Substitutions in a minibinder against an EboA family protein

A binder at this site on a bacterial EboA family metabolite traffic protein faced a mixed surface. Phenylalanine, valine and alanine offered nonpolar area to bury, while nearby arginines, lysine and glutamates needed either water or polar partners. The problem was to cover the first kind of surface without stranding the second.

Target sequence: MGAIISLEKINFHITDLLYNWLSQRVEKESLNWLDTKKAQIENGTNVRVFFTAFSAVPRHIGKSDLNLTSKDLETAFAARTDWSPTHWSVDQAARTLLVLSLPQRYSEQYLQTLEQVFAAADVGELVALYQALSLLPYPERLRSRAAEGVRSNMTAVFNAVALRNPYPSEYLDDIAWNQIVLKALFVGSPLHLIQGIDSRANPVLARMLVDYARERWAAKRTVSPEIWPLVEKFTSRPVIGDQ

Starting binder, 69 residues with two helices joined by a loop: NELEEALEKFIKQFETLIEMAKLMMKDLNDDFSEEDKEEAAEFMKKLAELLKEKLEEFLEKFEEEMRKQ

Here is the predicted structure of the unmutated complex.
């Protein structure tokens, strides 16, 4: 009786889900604006509408917390496994809806538009785009873009790609994966929010974490206790600092 | 080399923003509401500010690398 896709999963569309959440949380005038822009973007005749609407979202939608319920989060998981929009705001949901409304038939046109909106994005827009990365079409084509988020000097942008996000675990090779874990330690981001951290543990990462710990102790600094479950899978000896 | 990498990144970013500006100017005689015109003007202002920021970042990197000489 294999994994028949439930009728609920077949009937849910991520853009419909985002719209339903927004309809319960924003004023009617704001929702009307969003409806108009969504329809114009889906029409696909002028990408200018997408760029301007995407930028204008907070002025029309606001920035309040989406305040999803436990049932809403279950629905999100069913629509896209491991999608975790726990702390999304209304502007992040609306921006995600708009980017998913872009015509997707021609991959090169979609990806070019996506790169353009990333290039013009401020920090709030980058957070929304990176949080949505796992929902976007052509995910095998987005690895280089994800790497840009990992390299960002803005911790909020790094966290948007690295935390509560299934994209890195599912699409990045071990080299890129290990860099994300190390960077999370450097910027102080909690490792337990990195989806896939236990399943992606590997011997190279364990050695990198031991080296990290020894460097920290040599500098008389503390080491996050979250690294030890990832190290202990590949060694039973205690790690001793600069000795 | 660091400066060559910084230049290549700057050129790519600048070209992308310029192409977006060209798209914004395309078909300006379409029927646009006053709100749509205001949003387009605001976005063009954002693009101009970003172009300025990217140029300033590159110049700062250039000056930094020249000091290392």
């Amino acid at each position: 009786m294999g994994a028949i896709i439930s009728l609920e999963k077949i009937n849910f569309h991520i853009t419909d889900l985002l719209y339903n959440w927004l309809s319960q949380r924003v004023e009617k005038e704001s929702l009307n604006w969003l409806d108009t822009k969504k329809a114009q973007i889906e029409n696909g005749t002028n990408v200018r509408v997408f760029f301007t609407a995407f930028s204008a979202v907070p002025r029309h939608i606001g920035k309040s917390d989406l305040n999803l319920t436990s049932k809403d989060l279950e629905t999100a998981f069913a629509a896209r496994t491991d999608w975790s929009p726990t702390h999304w705001s209304v502007d992040q949901a609306a921006r995600t809806l708009l980017v998913l409304s872009l015509p997707q038939r021609y991959s090169e046109q979609y990806l070019q538009t996506l790169e353009q909106v990333f290039a013009a994005a401020d920090v709030g827009e980058l957070v929304a785009l990176y949080q949505a990365l796992s929902l976007l079409p052509y995910p095998e084509r987005l690895r280089s873009r994800a790497a840009e988020g990992v390299r960002s000097n803005m911790t909020a942008v790094f966290n948007a790609v690295a935390l509560r996000n299934p994209y890195p675990s599912e699409y990045l090779d071990d080299i890129a994966w290990n860099q994300i874990v190390l960077k999370a330690l450097f910027v102080g981001s909690p490792l337990h929010l990195i989806q896939g951290i236990d399943s992606r543990a590997n011997p190279v990462l364990a050695r990198m974490l031991v080296d990290y710990a020894r460097e920290r102790w040599a500098a008389k600094r503390t080491v996050s206790p979250e690294i030890w479950p990832l190290v202990e899978k590949f060694t039973s000896r205690p790690v001793i600092g600069d000795q | 080399n660091e400066l060559e990498e910084a230049l290549e990144k700057f050129i790519k970013q600048f070209e992308t923003l310029i192409e977006m500006a060209k798209l914004m100017m395309k078909d300006l005689n379409d029927d646009f509401s006053e709100e749509d015109k205001e949003e387009a003007a605001e976005f063009m202002k954002k693009l101009a500010e970003l172009l300025k920021e990217k140029l300033e970042e590159f110049l700062e990197k250039f000056e930094e690398e020249m000091r290392k000489q």

All structures were computed, and every effect on binding was inferred from those models rather than measured. Each mutant was made from and compared with the reference, the best design up to that point. Below, substituted residues belong to the binder and their contact partners to the target.

1. The first mutant combined F32E and E38K. Phe32, in the loop, had packed on the target's Arg48, while Glu38 in helix 2 had no steady partner. Computed binding went up, and this mutant became the reference. Glu32 formed a salt bridge with Arg48, and Lys38 stayed free. Pairing the arginine's positive charge was a plausible source of the gain, although neither substitution was tested alone.

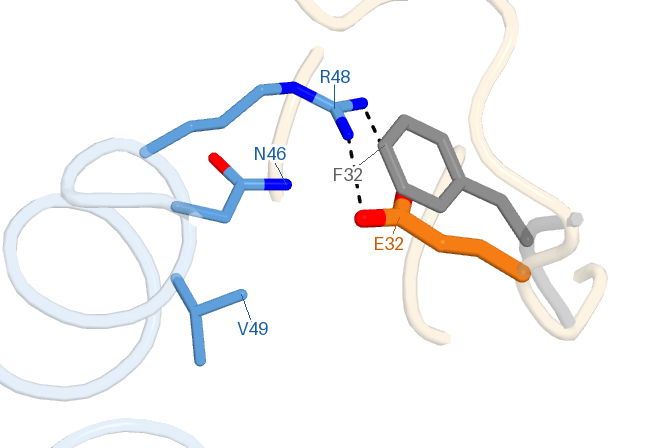
F32E beside the target's Asn46, Arg48 and Val49, with the old side chain gray, the new one orange and target residues blue. Here and below, any dashes link polar atoms that lie close in one sampled model; the description keeps to bonds found in a majority of the models.

2. D30P replaced an aspartate in helix 1 that hydrogen-bonded to Asn46, and L50D replaced a leucine in helix 2 that rested on Ala120. The pair was predicted to diminish binding and was dropped. Pro30 had no steady contact, and Asp50 only grazed Ala119 and Ala120. Lost nonpolar cover could have been responsible, as could the missing hydrogen bond or proline's strain on a helix.

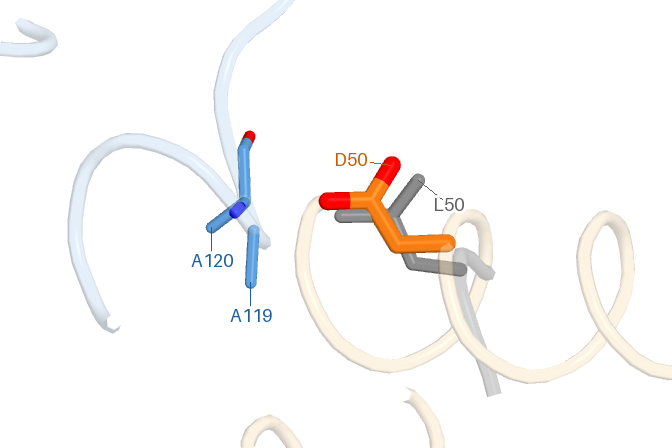
L50D with the target's Ala119 and Ala120.

3. Next came L23I and L47Y. Leu23 in helix 1 had lain against the target's Val47, and Leu47 in helix 2 had just brushed Ala120. Computed binding fell sharply, so the reference stood. Ile23 reached Val47, Arg48 and Phe51, and Tyr47 packed on Ala120, but the binder's Leu17 lost Ala119 and Ala120. The larger ring may have disturbed the neighboring packing, outweighing the added contacts.

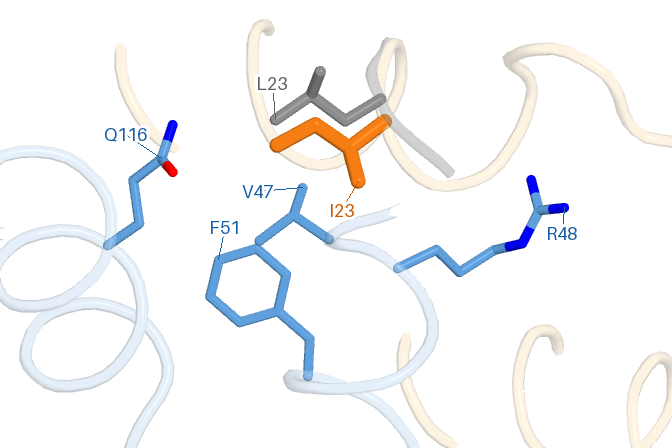
L23I among the target's Val47, Arg48, Phe51 and Gln116.

4. T16I and D27A both altered helix 1. Thr16 had touched Gln116 and Ala119, while Asp27 had packed on Asn46 and Arg48, with a backbone hydrogen bond to the latter. Predicted binding was about the same, and neither was kept. Ile16 added Glu115 to its contacts, and Ala27 retained only packing on Arg48. Small gains and losses may have cancelled.

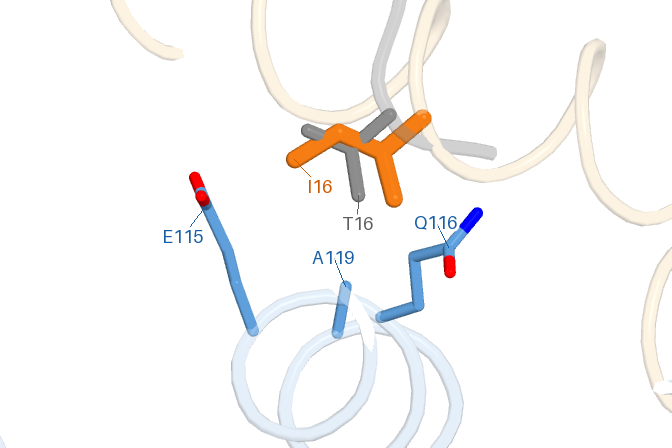
T16I with the target's Glu115, Gln116 and Ala119.

5. In the loop, E35L removed a hydrogen bond to His60 and D36S removed a salt bridge with Lys37. The substitutions were predicted to be harmless but no improvement, leaving the reference unchanged. The binder shifted on the target, with Leu35 settling on Arg48, Val49 and Thr52 and Ser36 finding no steady partner. New nonpolar packing apparently made up for the lost polar links.

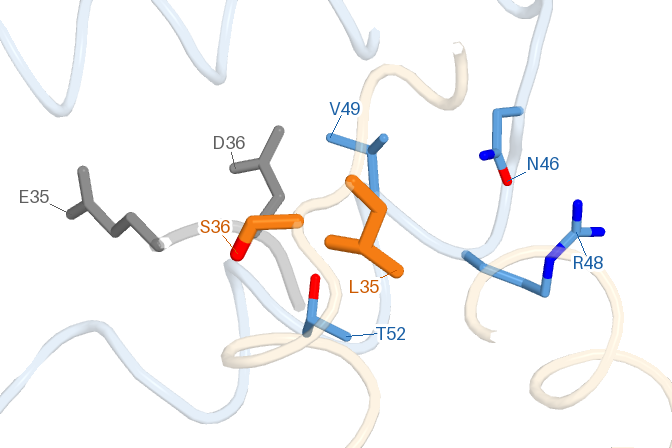
E35L and D36S near the target's Asn46, Arg48, Val49 and Thr52, with the old binder laid onto the new pose.

6. M20E was paired with E39D. Met20 in helix 1 had spanned Phe51, Gln116 and Ala120. Glu39 in helix 2 had packed on Ala56 and His60, hydrogen-bonded to His60 and formed a salt bridge with Arg59. This mutant was predicted to bind worse and was set aside. Asp39 preserved both polar links, whereas Glu20 touched only Gln116. The likelier culprit was the carboxylate at position 20, a poor match for phenylalanine and alanine.

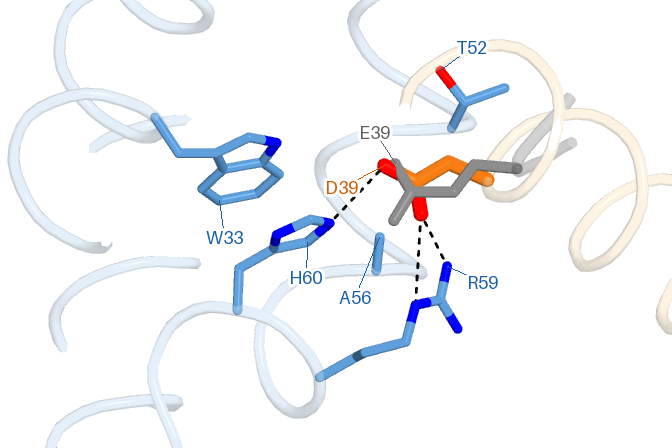
E39D with the target's Trp33, Thr52, Ala56, Arg59 and His60.

7. D31G and E35I changed the loop, where Asp31 had no steady contact and Glu35 hydrogen-bonded to His60. Together they were predicted to boost binding, and both joined the reference. Ile35 packed on Arg48 and Val49, while Gly31 stayed free. In helix 1, Lys9 gained a salt bridge with the target's Glu148, and Gln13 a hydrogen bond to the backbone of the target's Ala119. Leucine had reached the same patch in mutant 5 without a net gain, so isoleucine's shape, glycine's flexibility or the retention of the binder's Asp36 may have made the difference.

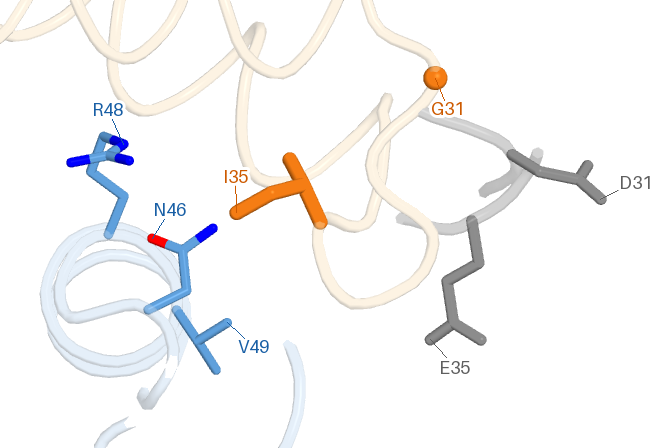
E35I and D31G near the target's Asn46, Arg48 and Val49, with the old binder laid onto the new pose.

8. M20L was combined with E39D. Met20 still spanned Phe51, Gln116 and Ala120. Glu39 now hydrogen-bonded to Trp33 and His60, packed on Trp33 and Ala56, and paired with Lys37. Computed binding went down, and the mutant was discarded. Leu20 kept Phe51 and Gln116 but missed Ala120, while Asp39 traded Trp33 and Lys37 for Arg59. A branched leucine probably lacked the reach of methionine's flexible chain.

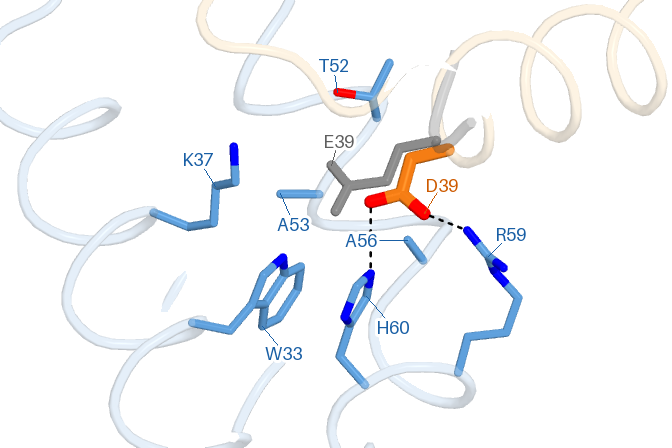
E39D with the target's Trp33, Lys37, Thr52, Ala53, Ala56, Arg59 and His60.

9. E34D and E39D shortened two acidic side chains. Glu34 in the loop had packed on Gln40 and hydrogen-bonded to Thr45, and Glu39 had engaged Trp33, Lys37, Ala56 and His60. Computed binding hardly moved, so the reference stayed. Asp34 hydrogen-bonded to Gln40 and, through backbone, to Lys37, while Asp39 again held Ala56, Arg59 and His60. This tolerance of E39D suggested that replacing Met20 had caused the losses in mutants 6 and 8.

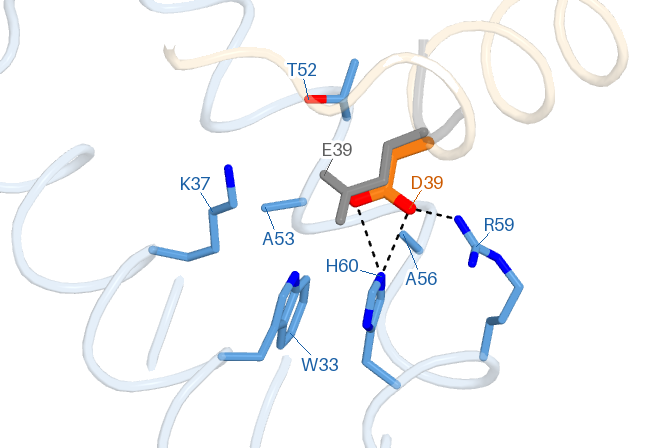
E39D near the target's Trp33, Lys37, Thr52, Ala53, Ala56, Arg59 and His60.

10. M20L was then joined by F43Y in helix 2. Both old residues had packed on Phe51 and Ala120, with Met20 also touching Gln116 and Phe43 touching Thr52. The mutant was predicted to bind far worse and was not kept. Neither new residue reached Ala120, and Tyr43 lay on Phe51, Thr52 and Ser55. The binder's Lys9 and Gln13 also lost their polar links. The drop exceeded that of mutant 8, suggesting that tyrosine's hydroxyl fitted poorly in this largely nonpolar spot.

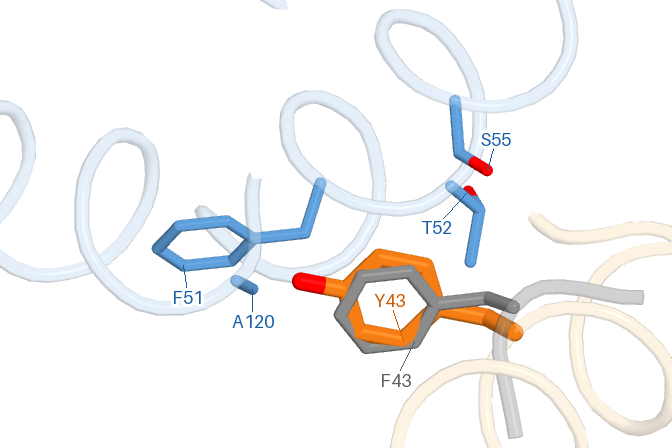
F43Y against the target's Phe51, Thr52, Ser55 and Ala120.

11. D27W and L50V followed. Asp27 had hydrogen-bonded to Asn46 and both packed on and formed a salt bridge with Arg48, while Leu50 had covered Ala120. The combination was predicted to be harmful, and the reference remained. Trp27 kept only packing on Arg48, and Val50 merely skimmed the stretch from Ala119 to Asp122. The binder's Leu23 and Met24 also came off Arg48. Tryptophan may have crowded that region, or valine, like aspartate before it, may have been too short to cover Ala120.

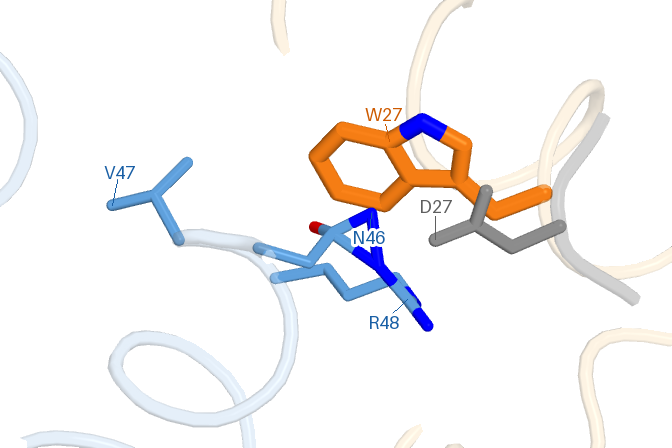
D27W beside the target's Asn46, Val47 and Arg48.

12. N1S changed the binder's first residue, which had no steady contact, and E34D shortened the glutamate touching Gln40 and Thr45. The prediction was essentially unchanged, and neither was adopted. Ser1 stayed free, and Asp34 packed on Gln40 without the hydrogen bond to Thr45. That bond therefore seemed dispensable.

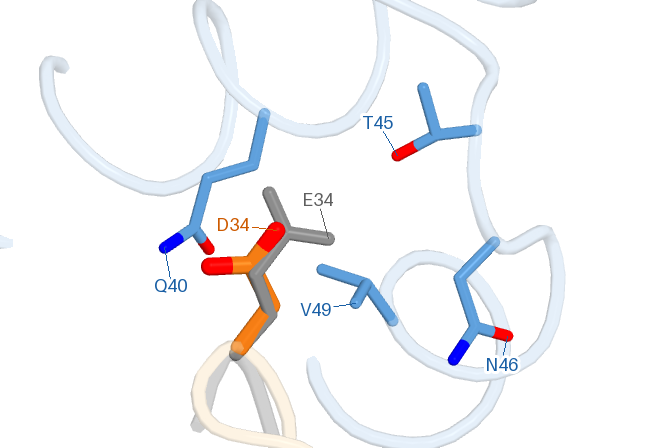
E34D with the target's Gln40, Thr45, Asn46 and Val49.

13. K9R and L47I were conservative substitutions of a lysine paired with Glu148 and a leucine now packed on Ala120. They left computed binding about level and were not carried forward. Ile47 still met Ala120, but Arg9 lost the salt bridge and sat near the like charge of Arg151. The link to Glu148 apparently mattered little, and another aliphatic residue could serve at position 47.

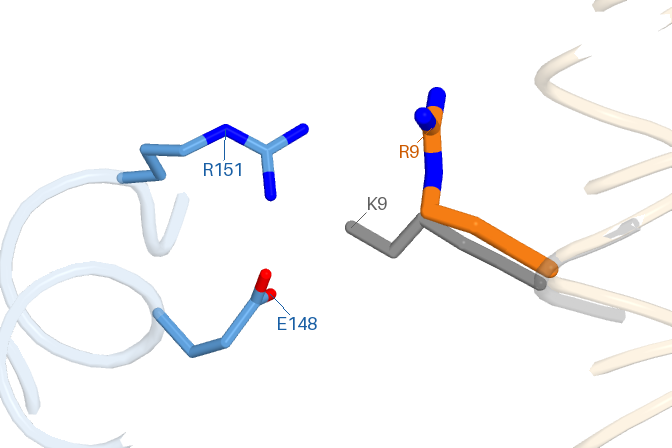
K9R with the target's Glu148 and Arg151.

14. D36Q altered a loop residue by now only lightly touching Lys37. E42W replaced a helix 2 glutamate that packed on Arg59 and formed a salt bridge with it. Computed binding went down steeply, and the pair was rejected. Gln36 and Trp42 made only glancing contact with Asn46 and Arg59 respectively, and the binder's Asp27 and Glu34 lost hydrogen bonds. Since Asp36 had been replaced without net harm in mutant 5, losing the acid beside Arg59 was the likelier cause.

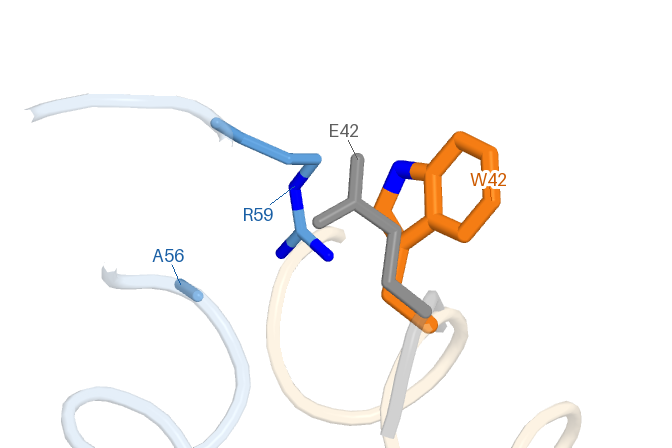
E42W near the target's Ala56 and Arg59.

15. Q13E and E34Q exchanged an amide for an acid and an acid for an amide. Gln13 had hydrogen-bonded to the backbone of Ala119, and Glu34 had contacted Gln40 and Thr45. The mutant was predicted to bind about as well as the reference, which was retained. Glu13 lost steady contact, while Gln34 kept the bond to Thr45 and packed on Val49. Neither the Gln13 bond nor the charge at position 34 appeared essential.

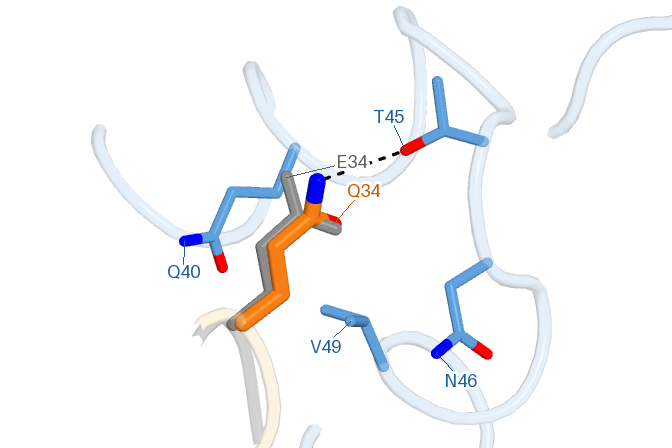
E34Q with the target's Gln40, Thr45, Asn46 and Val49.

The best design overall was mutant 7, carrying D31G, F32E, E35I and E38K. It was predicted to bind better than the start, with a confidently modelled interface. Glu32 no longer held a steady salt bridge in this model, and Lys38 lay against the like-charged Arg59 of the target, so their individual worth remained uncertain.

Final binder: NELEEALEKFIKQFETLIEMAKLMMKDLNDGESEIDKKEAAEFMKKLAELLKEKLEEFLEKFEEEMRKQ

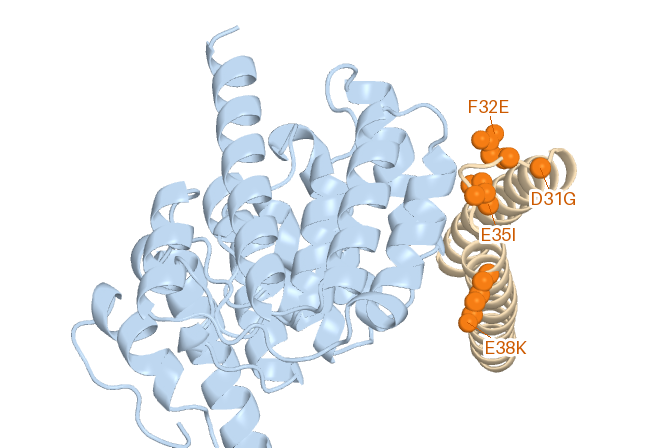
The whole final complex, with the target pale blue, the binder pale orange and side chains that differ from the start as orange spheres.

Because substitutions came in pairs, the lessons were inferences. The predictions favored a nonpolar core over the target's Phe51 and Ala120: a long, flexible methionine at binder position 20, phenylalanine at 43 and aliphatic side chains at 47 and 50, with Leu17 alongside. They also favored a loop with Gly31 and Ile35, the latter resting on the target's Arg48 and Val49. Around this core, acids suited the target's arginines, most clearly binder Glu42 at Arg59, with Asp27 at Arg48 and either glutamate or aspartate at 39 near His60. Binder positions 1, 9, 13, 16 and 34 tolerated the substitutions tried. The changes to avoid, by these predictions, were charged or shorter side chains at 20 and 50, a hydroxyl on the ring at 43, and bulky aromatics at 27, 42 or 47.